Designing a minibinder against a VapC family ribonuclease

The binder covers a mostly helical surface of the VapC toxin family PIN domain ribonuclease from Anaerolineales, where hydrophobic side chains lie among polar and charged ones. All structures and binding outcomes described here come from computation, not from experiment.

Target sequence: MKKTLLDSSFLFALINQKDANHAACVAVARDTMLHKTILVTVIPETCYLLHRWLGHGVMRAFIQNLQDPIWQIEQIQPQDWARVDELLTQYADARLDLVDATLVAAAERLNIETILTLDQRDFRLIRPKHVEYFSILPEQK

Starting binder, 67 residues: PDFDRARELMRRMRLAANGEAGDEDDAIDAYYEFEDLIDDDDDDDDDSAGSTLAALAISYFLRIVLR

Predicted starting complex, target first:
Amino acid sequence: MKKTLLDSSFLFALINQKDANHAACVAVARDTMLHKTILVTVIPETCYLLHRWLGHGVMRAFIQNLQDPIWQIEQIQPQDWARVDELLTQYADARLDLVDATLVAAAERLNIETILTLDQRDFRLIRPKHVEYFSILPEQK
Amino acid sequence: PDFDRARELMRRMRLAANGEAGDEDDAIDAYYEFEDLIDDDDDDDDDSAGSTLAALAISYFLRIVLR
């Protein structure tokens, strides 16, 4: 099984059936060879998108569903913040987002090589410490 | 009449999500039909009975696809 981290853009497209990438995200979500972990910092960002675009009720449904044992929720560890600081400094010119920096730090700590996101360009610029580059799903042109 | 159809679709989703019976592909199709039904009938989503059913359908859908 390949370990992966979920990003907010992927989760939003998975929940919003009208998203152009919905079918691709469903296919990746259903791949039983992928183990999917949600980092805690992704939750409020996903909730912001859901509330803004799909309504308070959809946001509440997402939160209620997080109680389901299908979710593996990863916390931020104290050592992650030092790494986040380094990443935000290193990628300041690219204006690296805080949530993306936490995903990189957690991926390095957990030895996770694959990010589930629609923001492929953002993650292509990043050179993590544990692998030469991230693998991104779903695949995009 | 539309609520009868919505209840049938919800039942198909529930059975698959709980691992009781039914095919996951049929349940996913039921979810998409359910979403189309509530999108056509409901212009006011907040705190309505339709909004509660929509939230439940999303929960079943996520359980099915993320297993």

The binder docks mainly through its second and third helices. From helix 2, E24 and D25 form salt bridges with target R30, Y32 and E35 meet target Q17, and D39 pairs with target K18. From helix 3, I58, L62, V65 and L66 cover a patch that includes target L14, I15, A29, V58, A61 and W71. A script chooses the edits, and each mutant is made from and compared with the working design, the best one so far. Edits always refer to the binder.

For D39S/D43V, the model expects binding to hold. Serine gives up the salt bridge from D39 to target K18, and loop position 43 has no lasting contact with either side chain. That charge pair therefore seems dispensable. The starting binder remains the working design.

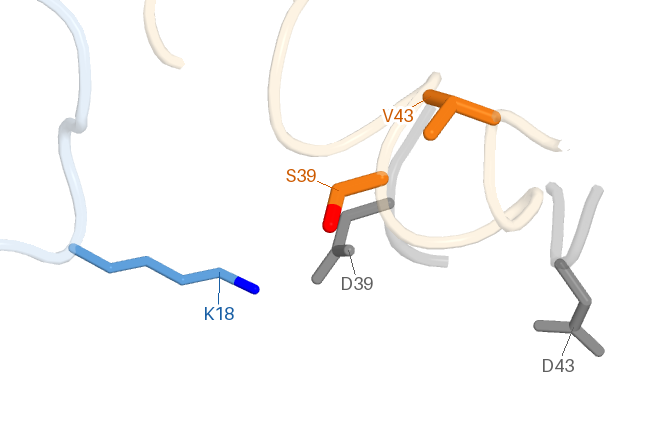
Close-up of D39S/D43V near target K18, with old side chains in gray, new ones in orange and target residues in blue. In every panel, a dashed line is a polar contact in that particular model; the text goes by what most predictions agree on, which may be fewer bonds.

Our calculations indicate that E24Q/Y32K/V65D/L66N strongly disfavors complex formation. The mutant cannot be placed reliably, so its contacts are unknown. It removes an acid paired with target R30, the ring beside target Q17 and H22, and two hydrophobic side chains against target L14 and A29. Burying polar groups there is plausibly costly, though no edit can be blamed alone.

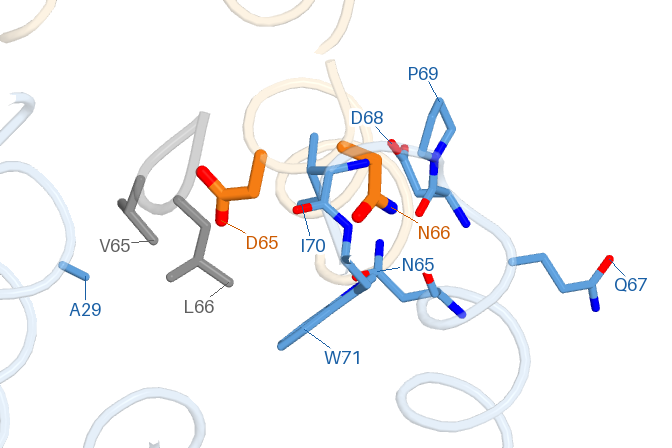
V65D and L66N, with the mutant laid onto the earlier pose, shown with target A29, N65, D68, I70 and W71.

Predicted engagement of the target by A55F/L66S wanes sharply, and again no trustworthy docking emerges. Both edits lie in helix 3. Phenylalanine may crowd the spot where A55 meets target A61, while serine is probably too small and polar to replace leucine against target L14, A29 and W71.

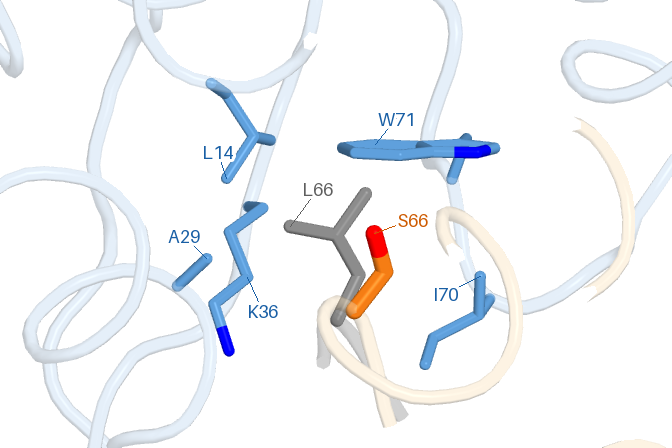
L66S with target L14, A29, K36, I70 and W71.

For D25Y/S59N, the model expects binding to fall. Y25 only grazes target R30, where aspartate formed a salt bridge. N59 keeps the backbone hydrogen bond to target N65 and also leans against that residue. Either the lost charge pair or the larger side chain at 59 could be responsible.

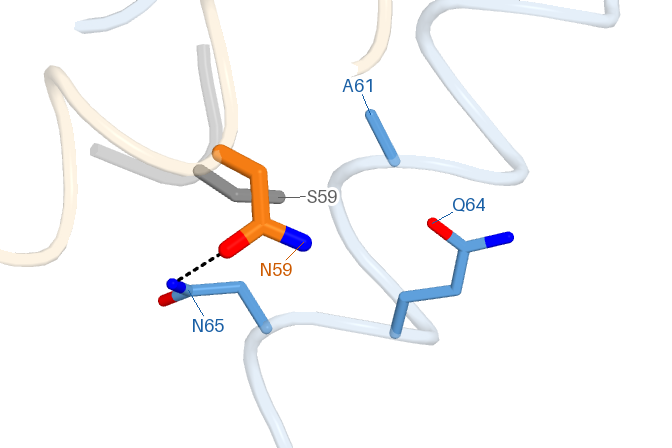
S59N with target A61, Q64 and N65.

The calculations have Y31F/A55M/S59F/V65T strongly disfavoring the complex. M55 spreads over target G57, R60 and A61, F59 over target Q64 and N65, and binder F61 reaches target L14. However, F31 loses a faint touch on target I15, and T65 leaves target L14 and A29 while staying on R30. The added bulk may fit poorly, or fail to make up for the hydrophobic contact lost at 65.

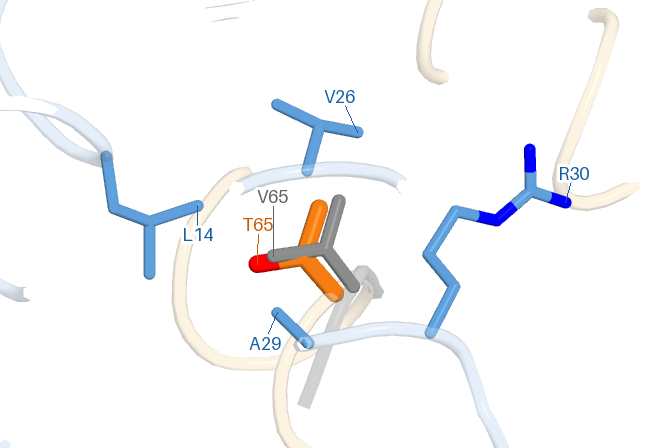
V65T with target L14, V26, A29 and R30.

Engagement by S59D/F61Y is predicted to weaken. D59 hydrogen-bonds to target N65 and rests against it, while Y61 trades contact with target H22 for a hydrogen bond to the backbone of target L14. The new bonds do not explain the decline, although one possibility is that position 59 has little room to grow.

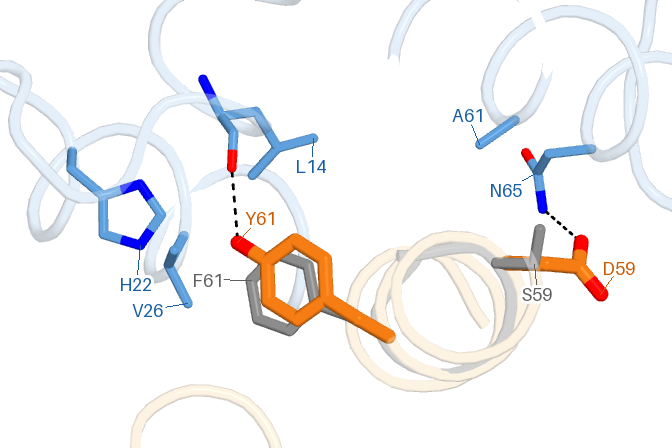
F61Y and S59D with target L14, H22, V26, A61 and N65.

For E24W/Y32L/L62Y/L66M, the model expects binding to fall steeply. Y62 reaches in to target L11 and F62, and M66 to target L6, K36 and I70, but both leave target L14. W24 loses the salt bridge to target R30, L32 exchanges target Q17 and H22 for V26, and binder V65 comes away from R30. Helix 3 appears to be reseated at the expense of its original fit.

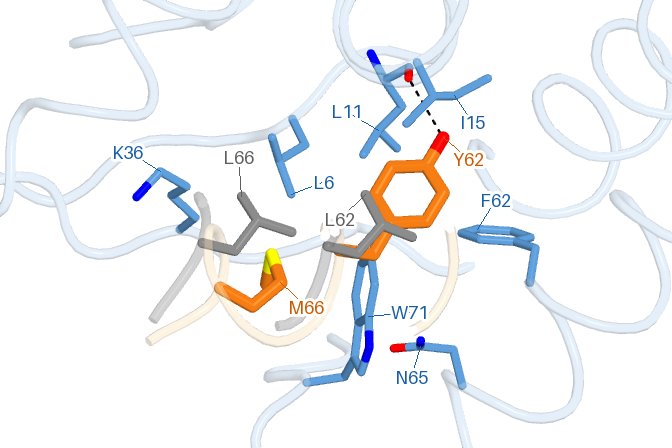
L62Y and L66M with target L6, L11, I15, K36, F62, N65 and W71.

By our calculations, D25T/L62Q heavily disfavors complex formation, leaving no dependable model of the bound state. Threonine cannot replace the charge facing target R30, and glutamine puts a polar amide where leucine lay against target L14, I15 and N65. The latter is a likely liability, but the two effects are not separated.

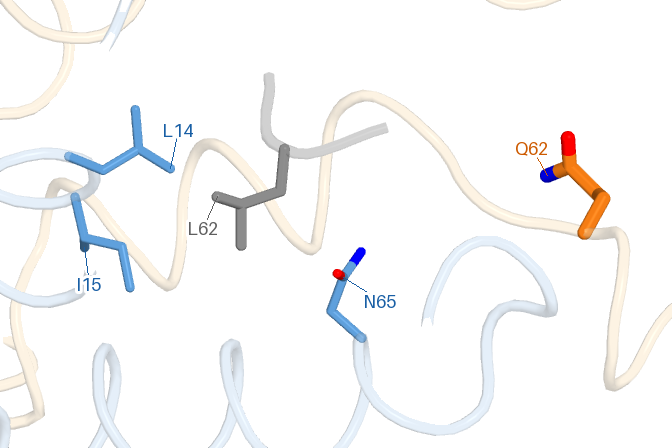
L62Q, with the mutant laid onto the earlier pose, shown with target L14, I15 and N65.

Predicted engagement by Y32D/E35M/S59G/F61Y intensifies, and this mutant becomes the working design. The shorter D32 still touches target Q17 and hydrogen-bonds to target H22, and M35 adds a backbone hydrogen bond with Q17. G59 only brushes target N65, while Y61 lies against target L14 and bonds to its backbone. Elsewhere, binder I28 gains target V26, Y31 bonds to the backbone of target I15, and D36 bonds to target Q17, although L66 leaves target A29. Smaller residues at 32 and 59 may let the helices settle closer. F61Y also appeared in a weaker mutant, so the credit belongs to the combination.

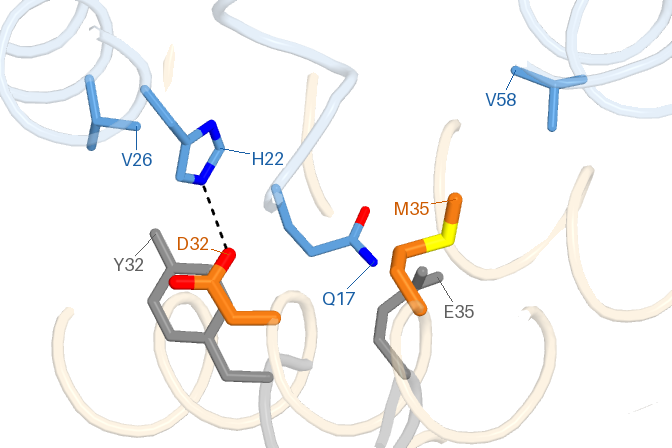
Y32D and E35M with target Q17, H22, V26 and V58.

For D32P/M35Y, the model expects a large drop in binding. Both new residues touch target Q17, but their predecessors' hydrogen bonds to target H22 and Q17 are gone. Binder I28 also loses target V26, while Y31 gains contact with target I15. Proline cannot hydrogen-bond through its side chain and may distort helix 2.

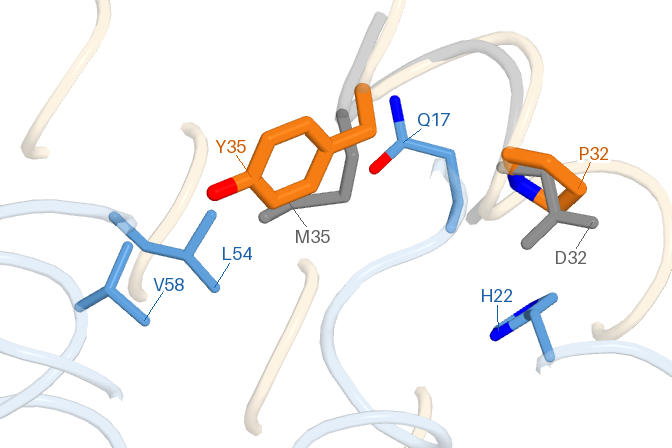
M35Y and D32P with target Q17, H22, L54 and V58.

Our calculations indicate that I28V/A54T is roughly neutral, so the working design stands. V28 keeps target R30 but no longer reaches V26, T54 only skims target V58 and A61, and binder Y31 settles against target I15. A slightly shorter hydrophobic residue seems acceptable at 28.

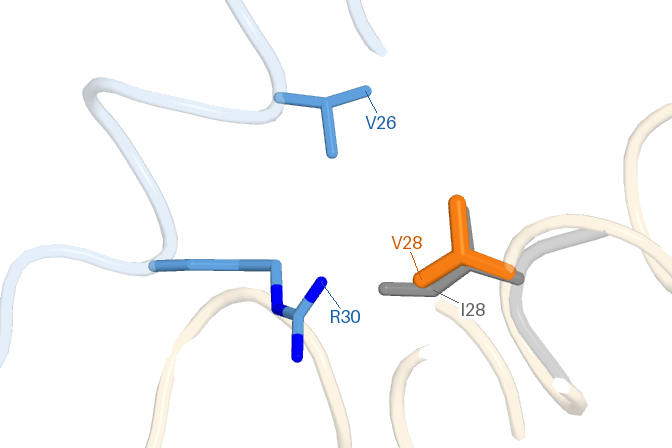
I28V with target V26 and R30.

Engagement by D42L/T52R is predicted to strengthen, and both edits enter the working design. D42 had no lasting partner, whereas leucine extends the contact from helix 2 to hydrophobic target V58. Position 52 stays clear of the target with either residue, and binder S51 loses a hydrogen bond to target R60. The leucine is the likelier source of the gain, though an indirect effect of R52 on charge or helix stability cannot be excluded.

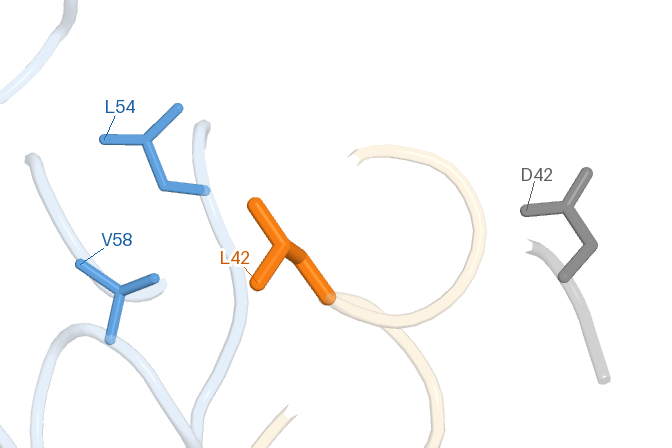
D42L, with the old binder laid onto the new pose, shown with target L54 and V58.

For D43V/I58T, the model expects little change in binding, and neither edit is kept. V43 drops marginal contacts with target L54 and G55, and T58 keeps target A61 but lets go of target V58. Binder A55 shifts from target A61 to G57, and V65 gains target V26. Binder R63 loses its salt bridge to target D68 and L66 leaves target K36, so neither contact looks essential.

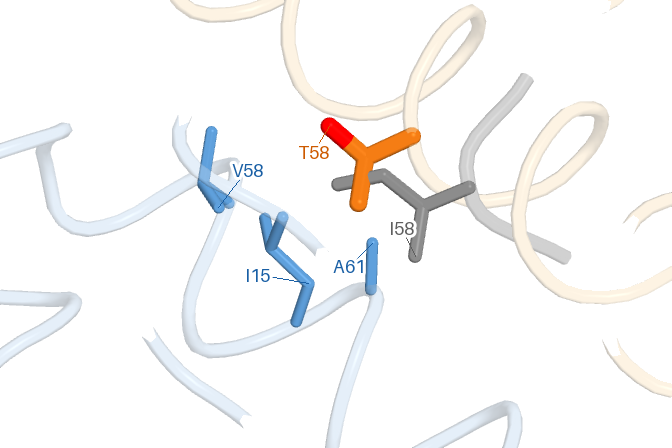
I58T with target I15, V58 and A61.

The calculations show D25Y/I28A/D32Q/S51Q strongly disfavoring the complex. Y25 rests against target R30 without a salt bridge, A28 hardly reaches target V26 and R30, and Q32 loses the hydrogen bond to target H22. Q51 makes only glancing contacts around target G57. Helix 2 thus loosens at several points, which gains elsewhere, such as binder L66 meeting target L14, apparently cannot offset.

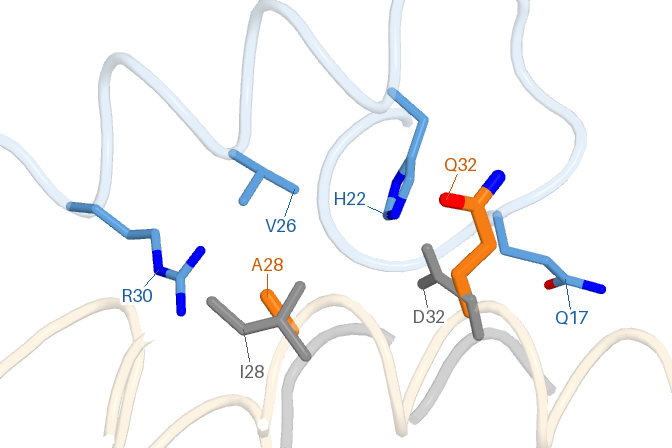
D32Q and I28A with target Q17, H22, V26 and R30.

Predicted engagement by D43M/I58V persists about unchanged, and the working design stays. M43 lies against target L54 and G55, the valine at 58 adds target I15 to its contacts, and binder D46 meets target H56. Binder A55 loses target A61, and the salt bridge from R63 to target D68 goes again. The gains and losses may simply cancel.

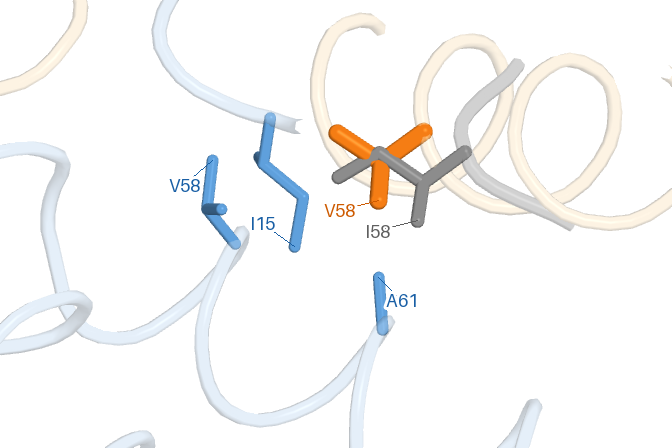
I58V with target I15, V58 and A61.

For D32E/D36Y/I58F/L62Y, the model expects binding to fall sharply. E32 preserves the contacts of aspartate, but Y36 exchanges a hydrogen bond to target Q17 for contact with Q17 and K18. F58 adds target I15, Y62 swaps target L14 for W71, and binder L66 loses target K36. Two added rings may overfill the hydrophobic patch, and the earlier mutant containing L62Y also lost that contact with L14.

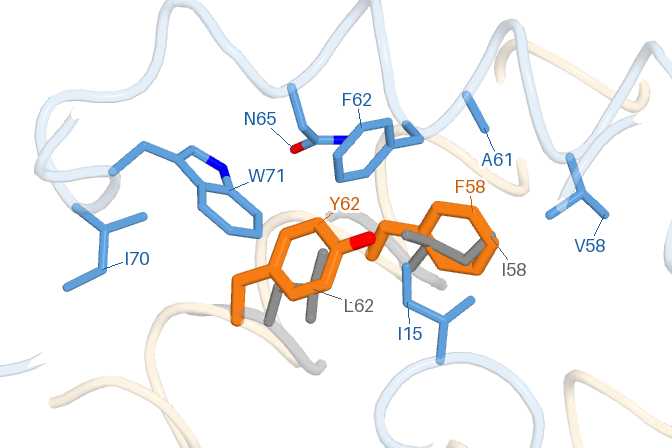
L62Y and I58F with target I15, V58, A61, F62, N65, I70 and W71.

The best design overall carries Y32D/E35M/D42L/T52R/S59G/F61Y. It is predicted to bind better than the starting binder, and its interface is modelled with confidence.

Final binder: PDFDRARELMRRMRLAANGEAGDEDDAIDAYDEFMDLIDDDLDDDDDSAGSRLAALAIGYYLRIVLR

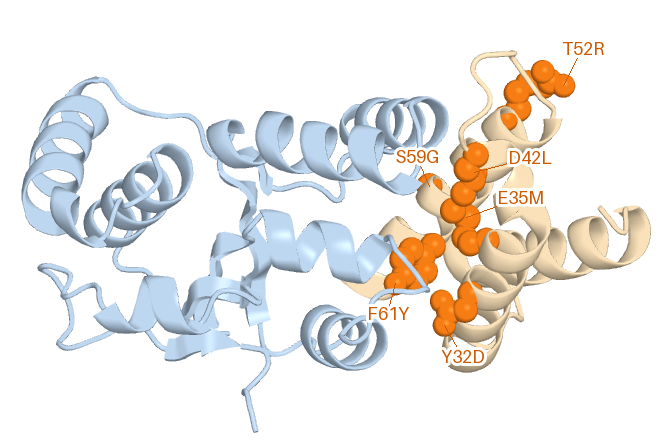
The whole final complex, with the target in pale blue, the binder in pale orange and side chains that differ from the start as orange spheres.

On helix 3, the predictions favor medium-sized aliphatic side chains: binder L62 against target L14 and I15, V65 against target L14 and R30, and L66 against target K36, I70 and W71. Every mutant altering one of these fares far worse, although always with other edits present. Small residues are favored at 55 and 59, and Y61 bonds to the backbone of target L14 in the best combination. Position 58 tolerates isoleucine, valine or threonine.

On helix 2, they favor acids at 24 and 25 facing target R30, with isoleucine or valine at 28. Binder Y31, D32, M35 and D36 supply hydrogen bonds and close contact around target I15, Q17 and H22, and leucine at 42 covers target V58. Loop position 43 and the salt bridges to target K18 and D68 appear to matter little. The predictions argue against polar residues at 62, 65 and 66, added bulk at 55, 59 and 62, proline at 32, and removing the acids beside target R30.